Stepwise changes to a minibinder for an Actinomyces regulator

The target is the regulator of competence-specific genes from Actinomyces, or possibly one domain of it.

Target sequence: MTPMATDSKDERRSADTALVRELLDGLAPLRCRARAMFGAWMIYVDDKPLCIVDNGEVFIKRSTADALFEGIAQLAPPYPGAKDYWLLDGALLRASPDRVRELVAAVADALPEPKRRPAPPASR

Starting binder sequence: QLPELSPAERERYWPLAQQFWFENGQEVERAAREEGLDDLPDEPPSPEYDERVFRVMVALILAREQ

Predicted complex (target, then binder):
């Protein structure tokens, strides 16, 4: 067996970066951005942190839109001790990008608006 | 201003900070800017950058426990 299961951090980060770029391409025209930290990626949609990409897997936050994921995704924690997210099948990501965008848009609509700092006090 | 953490504190807070970032990423970005860090990267950052942002998140977590 090849050592593709080894923990080569550089190889995982390169593969995850490519996956994130393909995911973002398929999510257009949703307003998305991605940030990398802690060996993983966070995808924001409408400034809402919504997807996690780690180790070749794409996780979507649970929300009141959970019914849309029945039968097409599994609940799994993205890391030990985390809350469950919807783990998407890689085949769905590649074969059905329009469906993935619909799921992501529905979750984005279902999640609360991001927490905002109050406008800075007037310093006039 | 950022907390200095012992090895035991790092082990305790690392998973809490990961969860905090995943749930509060916009707040983390704002707090990091306030600490003089560059915007969160859209490419994998250095371990030193991650450590500094980690400390920002621990400070936010501790502030919410008030």
């Amino acid at each position: 067996m090849t050592p593709m299961a080894t923990d080569s951090k550089d190889e995982r980060r390169s593969a995850d970066t490519a996956l994130v770029r393909e995911l973002l391409d398929g999510l257009a025209p949703l307003r998305c951005r991605a940030r990398a930290m802690f060996g993983a990626w966070m995808i924001y949609v409408d400034d809402k942190p919504l997807c996690i990409v780690d180790n070749g897997e794409v996780f979507i936050k649970r929300s009141t839109a959970d019914a849309l994921f029945e039968g097409i995704a599994q609940l799994a924690p993205p890391y030990p001790g985390a809350k469950d997210y919807w783990l998407l099948d890689g085949a769905l990501l590649r074969a059905s990008p329009d469906r993935v965008r619909e799921l992501v848009a529905a979750v984005a609509d279902a999640l609360p608006e991001p927490k905002r700092r109050p406008a800075p006090p007037a310093s006039r | 201003q950022l907390p200095e953490l012992s090895p035991a504190e790092r082990e305790r807070y690392w998973p809490l900070a990961q969860q905090f970032w995943f749930e509060n990423g916009q707040e983390v970005e704002r707090a990091a800017r306030e600490e003089g860090l560059d915007d969160l990267p859209d490419e994998p950052p250095s371990p030193e950058y991650d450590e500094r942002v980690f400390r920002v998140m621990v400070a936010l977590i501790l502030a919410r426990e008030q």

All structures and outcomes below come from a structural model, so they are plausible predictions that no measurement has confirmed.

The first step, Glu29→Asn/Glu34→Thr in the binder, is predicted to weaken binding. In the first helix, Glu29 forms salt bridges with target Arg33 and Arg35 and a hydrogen bond with target Tyr44, while Glu34 has no steady partner. The variant cannot be placed reliably, perhaps because neutral asparagine cannot balance those arginines.

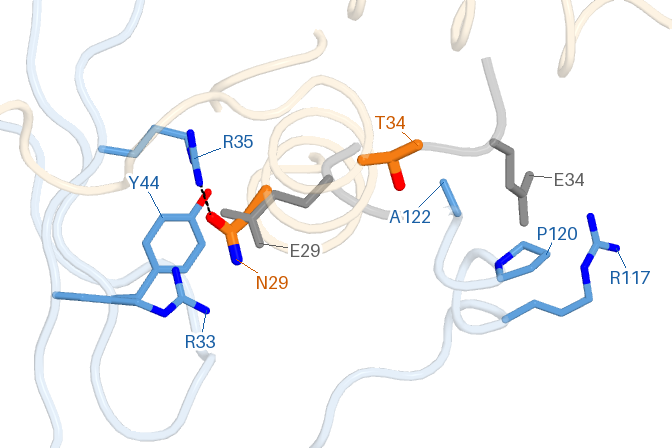
Glu29→Asn/Glu34→Thr near target Arg33, Arg35 and Tyr44, with old side chains gray, new ones orange and target residues blue. Dashes in these pictures mark polar contacts in a single prediction; only those that persist from model to model count as bonds in the text.

With Trp21→Leu/Leu40→Tyr/Pro41→Trp, predicted binding is reduced. The original tryptophan lies against target Met37, Phe38 and Met42, and the two loop residues hydrogen-bond to target Arg35 and Ala36. No dependable pose emerges; leucine may cover too little of that nonpolar patch.

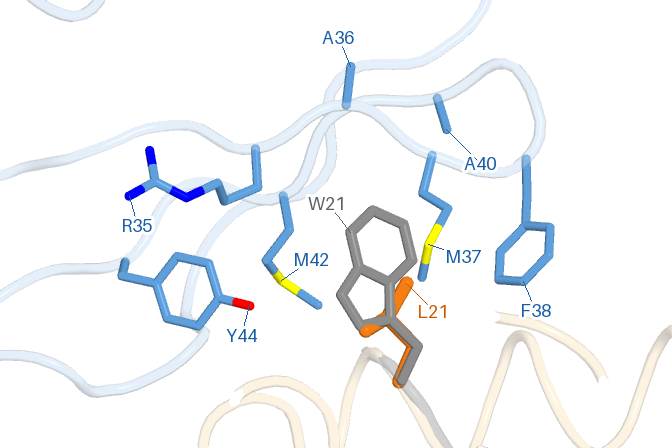
Trp21→Leu overlaid on the earlier pose, near target Met37, Phe38 and Met42.

Arg30→Trp/Asp42→Gln is favored by the calculation and becomes the running best. Arg30 sits against target Arg117, whereas tryptophan spreads over target Pro114, Lys115 and Arg116, plausibly suiting their hydrocarbon portions without adding positive charge. In the loop, Gln42 turns a glancing contact into a backbone hydrogen bond with target Arg35. Either replacement could be responsible.

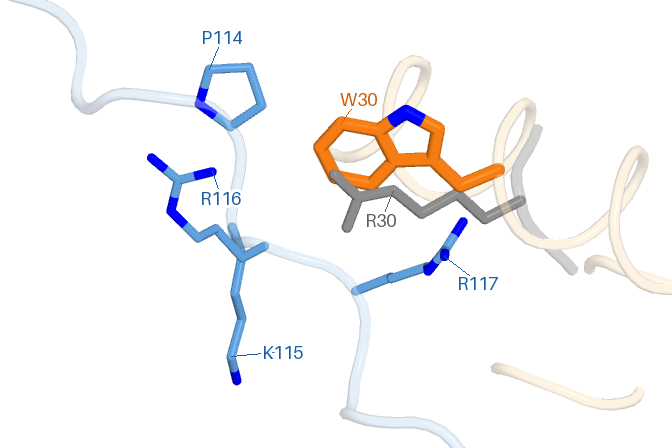
Arg30→Trp beside target Pro114, Lys115, Arg116 and Arg117.

Phe22→Leu/Leu40→Pro/Pro44→Tyr is predicted to weaken binding. Leu22 keeps target Ile52 but trades Tyr85 for Tyr79, Pro40 only grazes target Ala36, and the new tyrosine reaches target Ala36, Gly39 and Trp41. The binder shifts and loses hydrogen bonds to target Tyr79 and Lys83, which may outweigh the gains.

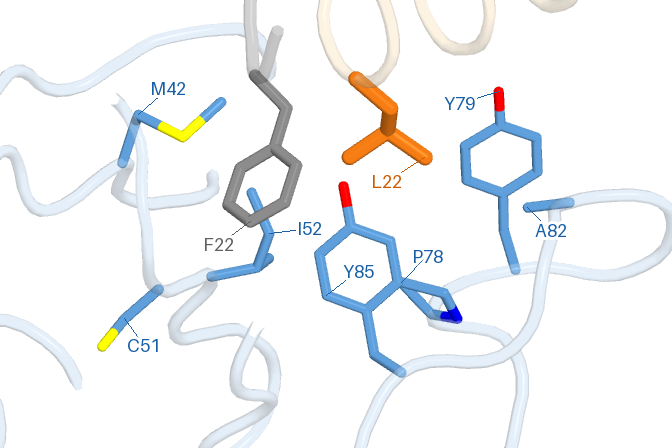
Phe22→Leu among target Ile52, Tyr79 and Tyr85.

Predicted binding is also reduced by Phe22→Tyr alone. The ring stays on target Ile52 but leaves Tyr85 for Pro78 and Tyr79, and binder Gln19 lets go of target Lys83. The added hydroxyl may be a poor match for this largely nonpolar site.

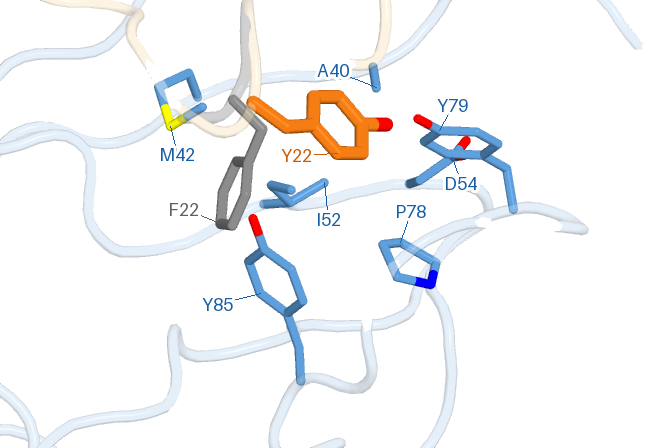
Phe22→Tyr near target Ile52, Pro78, Tyr79 and Tyr85.

The calculation strongly disfavors Glu27→Arg/Tyr49→Ile. Glu27 touches target Pro114 and hydrogen-bonds to the Lys115 backbone, while Tyr49, in the binder's second helix, rests on target Arg35. The variant's position is uncertain, but an arginine facing this basic target loop could be repelled.

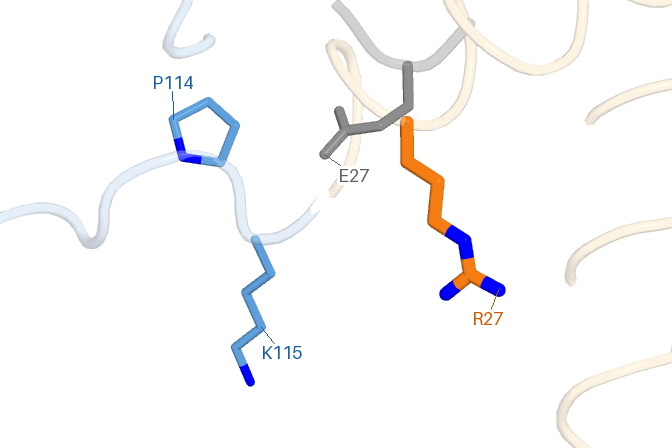
Glu27→Arg beside target Pro114 and Lys115.

Phe22→Leu/Glu27→Ala/Gln42→Val is predicted to weaken binding greatly. It alters residues that meet target Ile52, Lys115 and Arg35, respectively. With no credible pose, the cost cannot be divided among them.

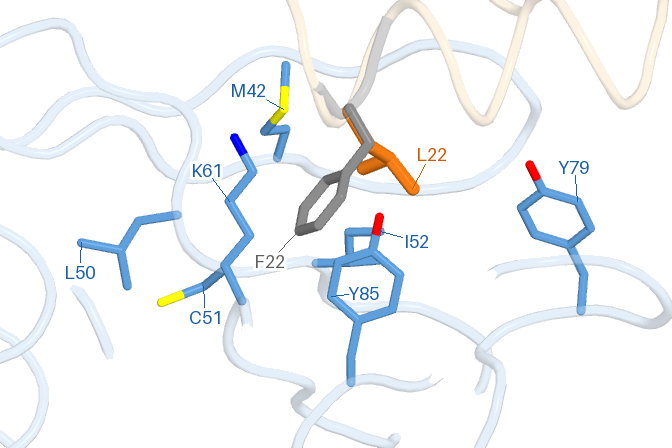
Phe22→Leu overlaid on the earlier pose, near target Ile52, Tyr79 and Tyr85.

With Arg10→Ile/Pro44→Tyr/Asp50→Glu, predicted binding is improved, and all three enter the running best. Position 10 stays clear of the target. Where Pro44 touches only target Arg13, tyrosine also covers Ala36, Gly39 and Trp41 and hydrogen-bonds to Trp41. The longer Glu50 keeps target Met37 and reaches the Phe38 backbone with a hydrogen bond. The same tyrosine appeared in a disfavored combination, so its benefit may depend on its companions.

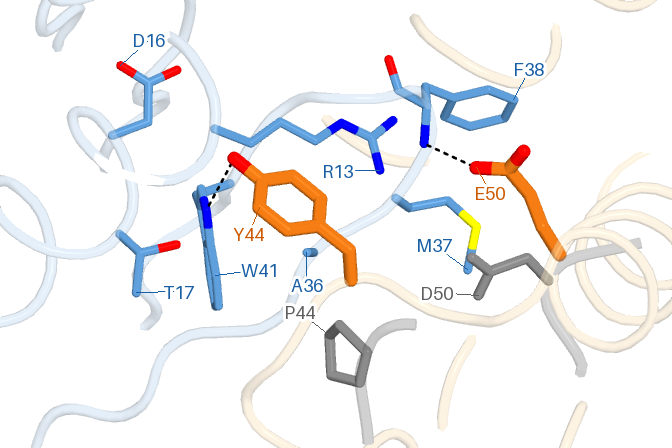
Pro44→Tyr/Asp50→Glu near target Arg13, Ala36, Met37, Phe38 and Trp41.

Predicted binding is sharply reduced by Leu40→Gln/Phe54→Glu. Leu40 now rests on target Arg35 and Met37, with a backbone hydrogen bond to Arg35, but glutamine merely brushes target Ala34. Glu54 still meets target Phe38, though a carboxylate is probably a poor substitute for a ring against that aromatic surface.

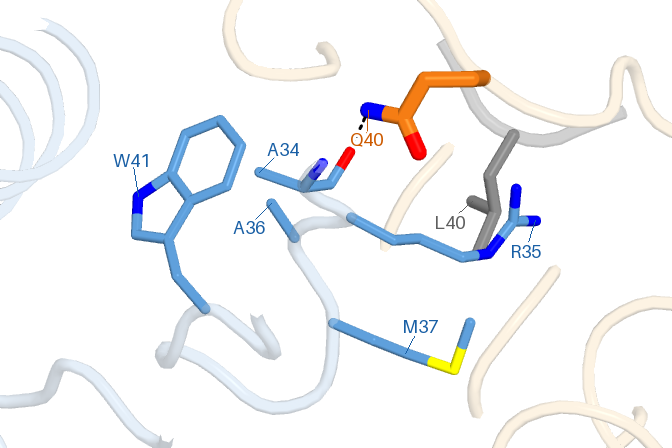
Leu40→Gln near target Ala34, Arg35 and Met37.

Gln19→Trp/Glu29→Ala/Glu50→Lys is heavily disfavored by the calculation. The original residues hydrogen-bond to target Tyr79, Lys83 and Tyr85 (Gln19), pair with the target arginines (Glu29), and bond to the target Phe38 backbone (Glu50). The model finds no convincing arrangement, perhaps because so many polar anchors change together.

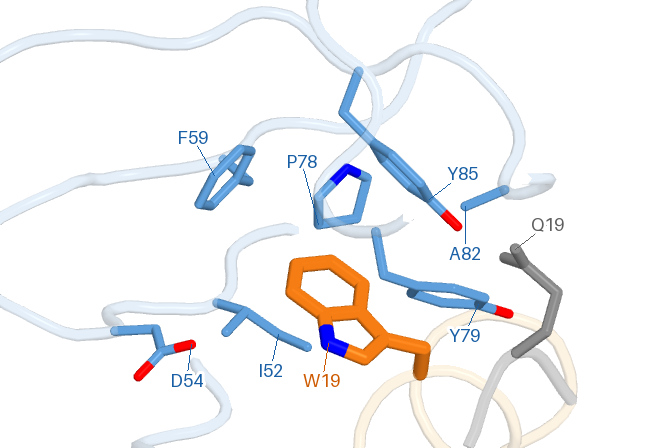
Gln19→Trp near target Pro78, Tyr79 and Tyr85.

The step Pro15→Ile/Gln18→Leu/Phe54→Met is predicted to weaken binding. Ile15 leans on target Tyr79 and Gly81, the backbone hydrogen bond to Tyr79 passes from binder position 15 to 18, and Met54 stays on target Phe38. Those exchanges look even, so the cost may lie elsewhere: binder Gln19 and Trp21 lose contacts, and binder Arg33 approaches the like-charged target Arg116.

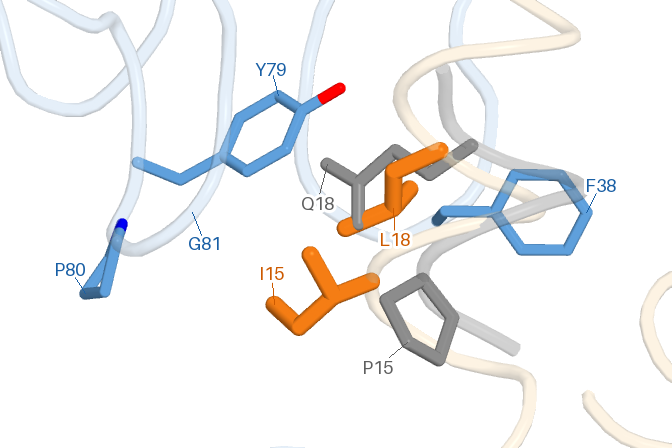
Gln18→Leu/Pro15→Ile beside target Phe38, Tyr79 and Gly81.

For Glu29→Ile/Gln42→Arg/Glu50→Asp, predicted binding is greatly reduced. No pose can be trusted, but isoleucine cannot form Glu29's salt bridges, and Arg42, replacing a residue now only loosely engaged, could add positive charge near target Arg35. Aspartate also has less reach toward the target Phe38 backbone.

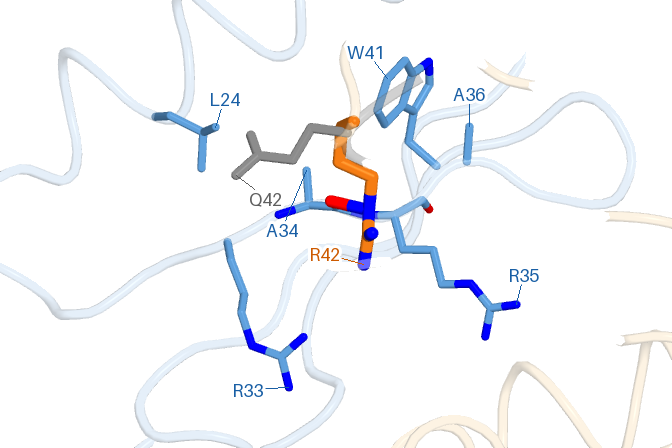
Gln42→Arg near target Arg33, Ala34, Arg35 and Trp41.

Phe22→Leu on its own leaves predicted binding essentially unchanged, and the running best keeps phenylalanine. Leucine gives up target Tyr85 but holds Ile52, Pro78 and Tyr79, suggesting that nonpolar character matters more here than aromaticity. Binder Gln19 loses target Lys83, as it does with Phe22→Tyr, so that loss alone is unlikely to explain the tyrosine result.

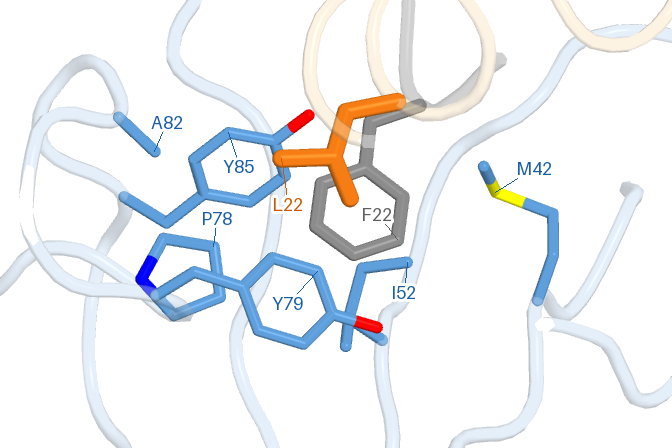
Phe22→Leu among target Ile52, Pro78, Tyr79 and Tyr85.

The calculation disfavors Gln19→Phe/Glu23→Lys/Gln26→Asn. Phe19 retains only packing against target Tyr79 in place of a hydrogen-bond network. Glu23 pairs with target Lys61 and bonds to Tyr85, whereas lysine finds no lasting partner, as expected from reversing the charge. Asn26 keeps a hydrogen bond to target Arg33 and adds one to the Asp47 backbone, but leaves Pro114.

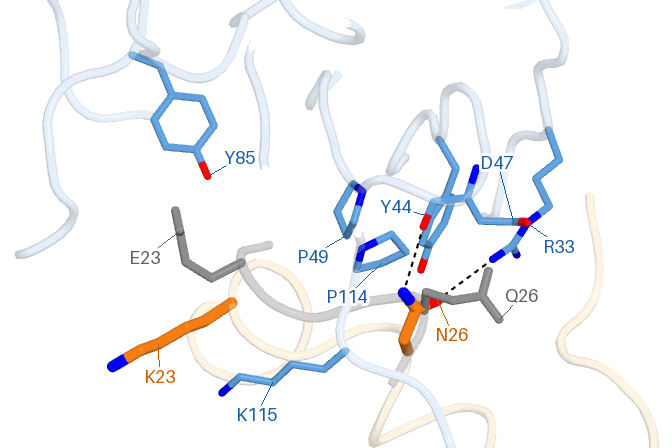
Gln26→Asn/Glu23→Lys near target Arg33, Asp47, Tyr85 and Pro114.

Asp39→Pro is predicted to strengthen binding and joins the running best. Neither residue makes steady contact with the target, so the contacts offer no explanation. Proline may stiffen the binder's loop in a useful shape.

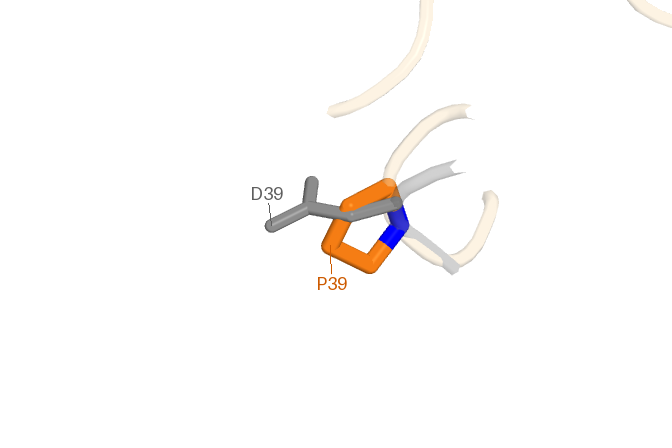
Asp39→Pro, with no target residue close enough to be drawn.

Gly25→Tyr is predicted to weaken binding severely. Glycine, in the first helix, makes a backbone hydrogen bond to target Tyr44; the new ring instead presses on target Tyr44 and Asp47 and bonds to Asp47. Binder Pro15 and Gln19 lose hydrogen bonds to target Tyr79 and Lys83, suggesting that the bulk unseats the helix.

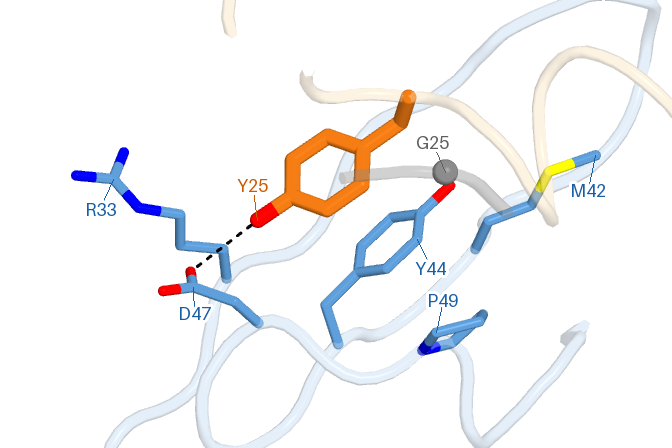
Gly25→Tyr beside target Arg33, Tyr44 and Asp47.

With Phe22→Leu/Gln26→Leu/Phe54→Ile, predicted binding is reduced. Leu22 stays on target Ile52 and Ile54 on target Phe38, while Leu26 keeps target Pro114 but loses Asp47 and the hydrogen bond to Arg33. Since Phe22→Leu alone was neutral, the other replacements are likelier causes.

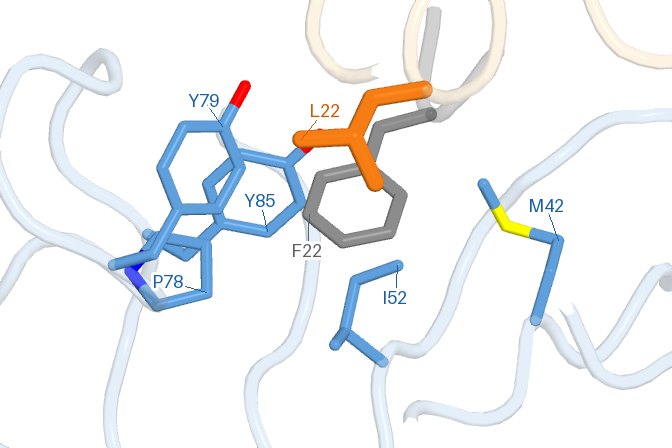
Phe22→Leu near target Met42, Ile52 and Tyr79.

Glu27→Gly/Tyr44→Ala/Glu50→Ser is strongly disfavored by the calculation. It trims side chains that meet target Lys115, Trp41 and Met37, respectively, and leaves the binder without a reliable placement. Both lost surface and glycine's tendency to loosen a helix could contribute.

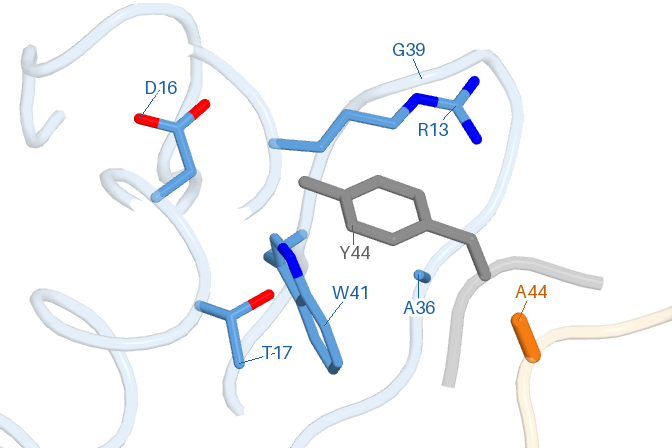
Tyr44→Ala overlaid on the earlier pose, near target Arg13, Ala36, Gly39 and Trp41.

The best design overall carries Arg10→Ile/Arg30→Trp/Asp39→Pro/Asp42→Gln/Pro44→Tyr/Asp50→Glu. Its predicted binding is greatly improved over the start, and its interface is modelled with confidence.

Final binder sequence: QLPELSPAEIERYWPLAQQFWFENGQEVEWAAREEGLDPLPQEYPSPEYEERVFRVMVALILAREQ

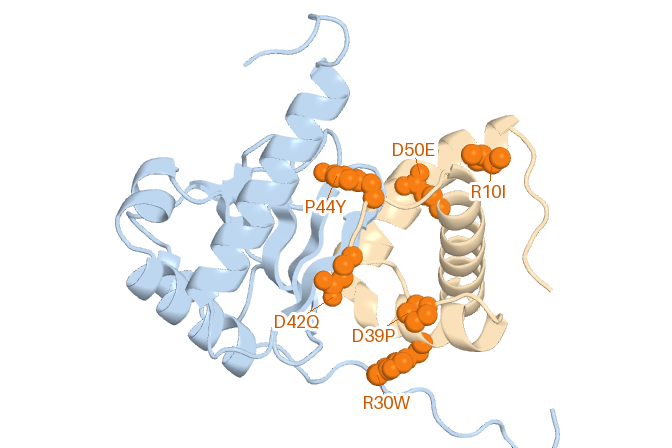
The whole final complex, with the target pale blue, the binder pale orange and side chains that differ from the start as orange spheres.

The predictions favor nonpolar cover for target Met37 and Phe38, supplied by binder Trp14, Trp21, Val53, Phe54 and Met57, and phenylalanine or leucine at binder position 22 against target Ile52. Around that core, the favored design places Glu29 against target Arg33 and Arg35, Glu23 against target Lys61, and Glu50 at the target Phe38 backbone. Binder Gln19 and Gln26 add hydrogen bonds, and Leu40 rests on target Arg35. Large aromatics at binder positions 30 and 44 cover target Pro114 and Trp41, and proline suits position 39.

The calculation argues against bulk at binder position 25 and tyrosine at 22. Less certainly, because these replacements came in groups, it disfavors removing the glutamates at 23, 27, 29 and 50, adding positive charge opposite the target's basic residues, and putting an acid at 54 against target Phe38.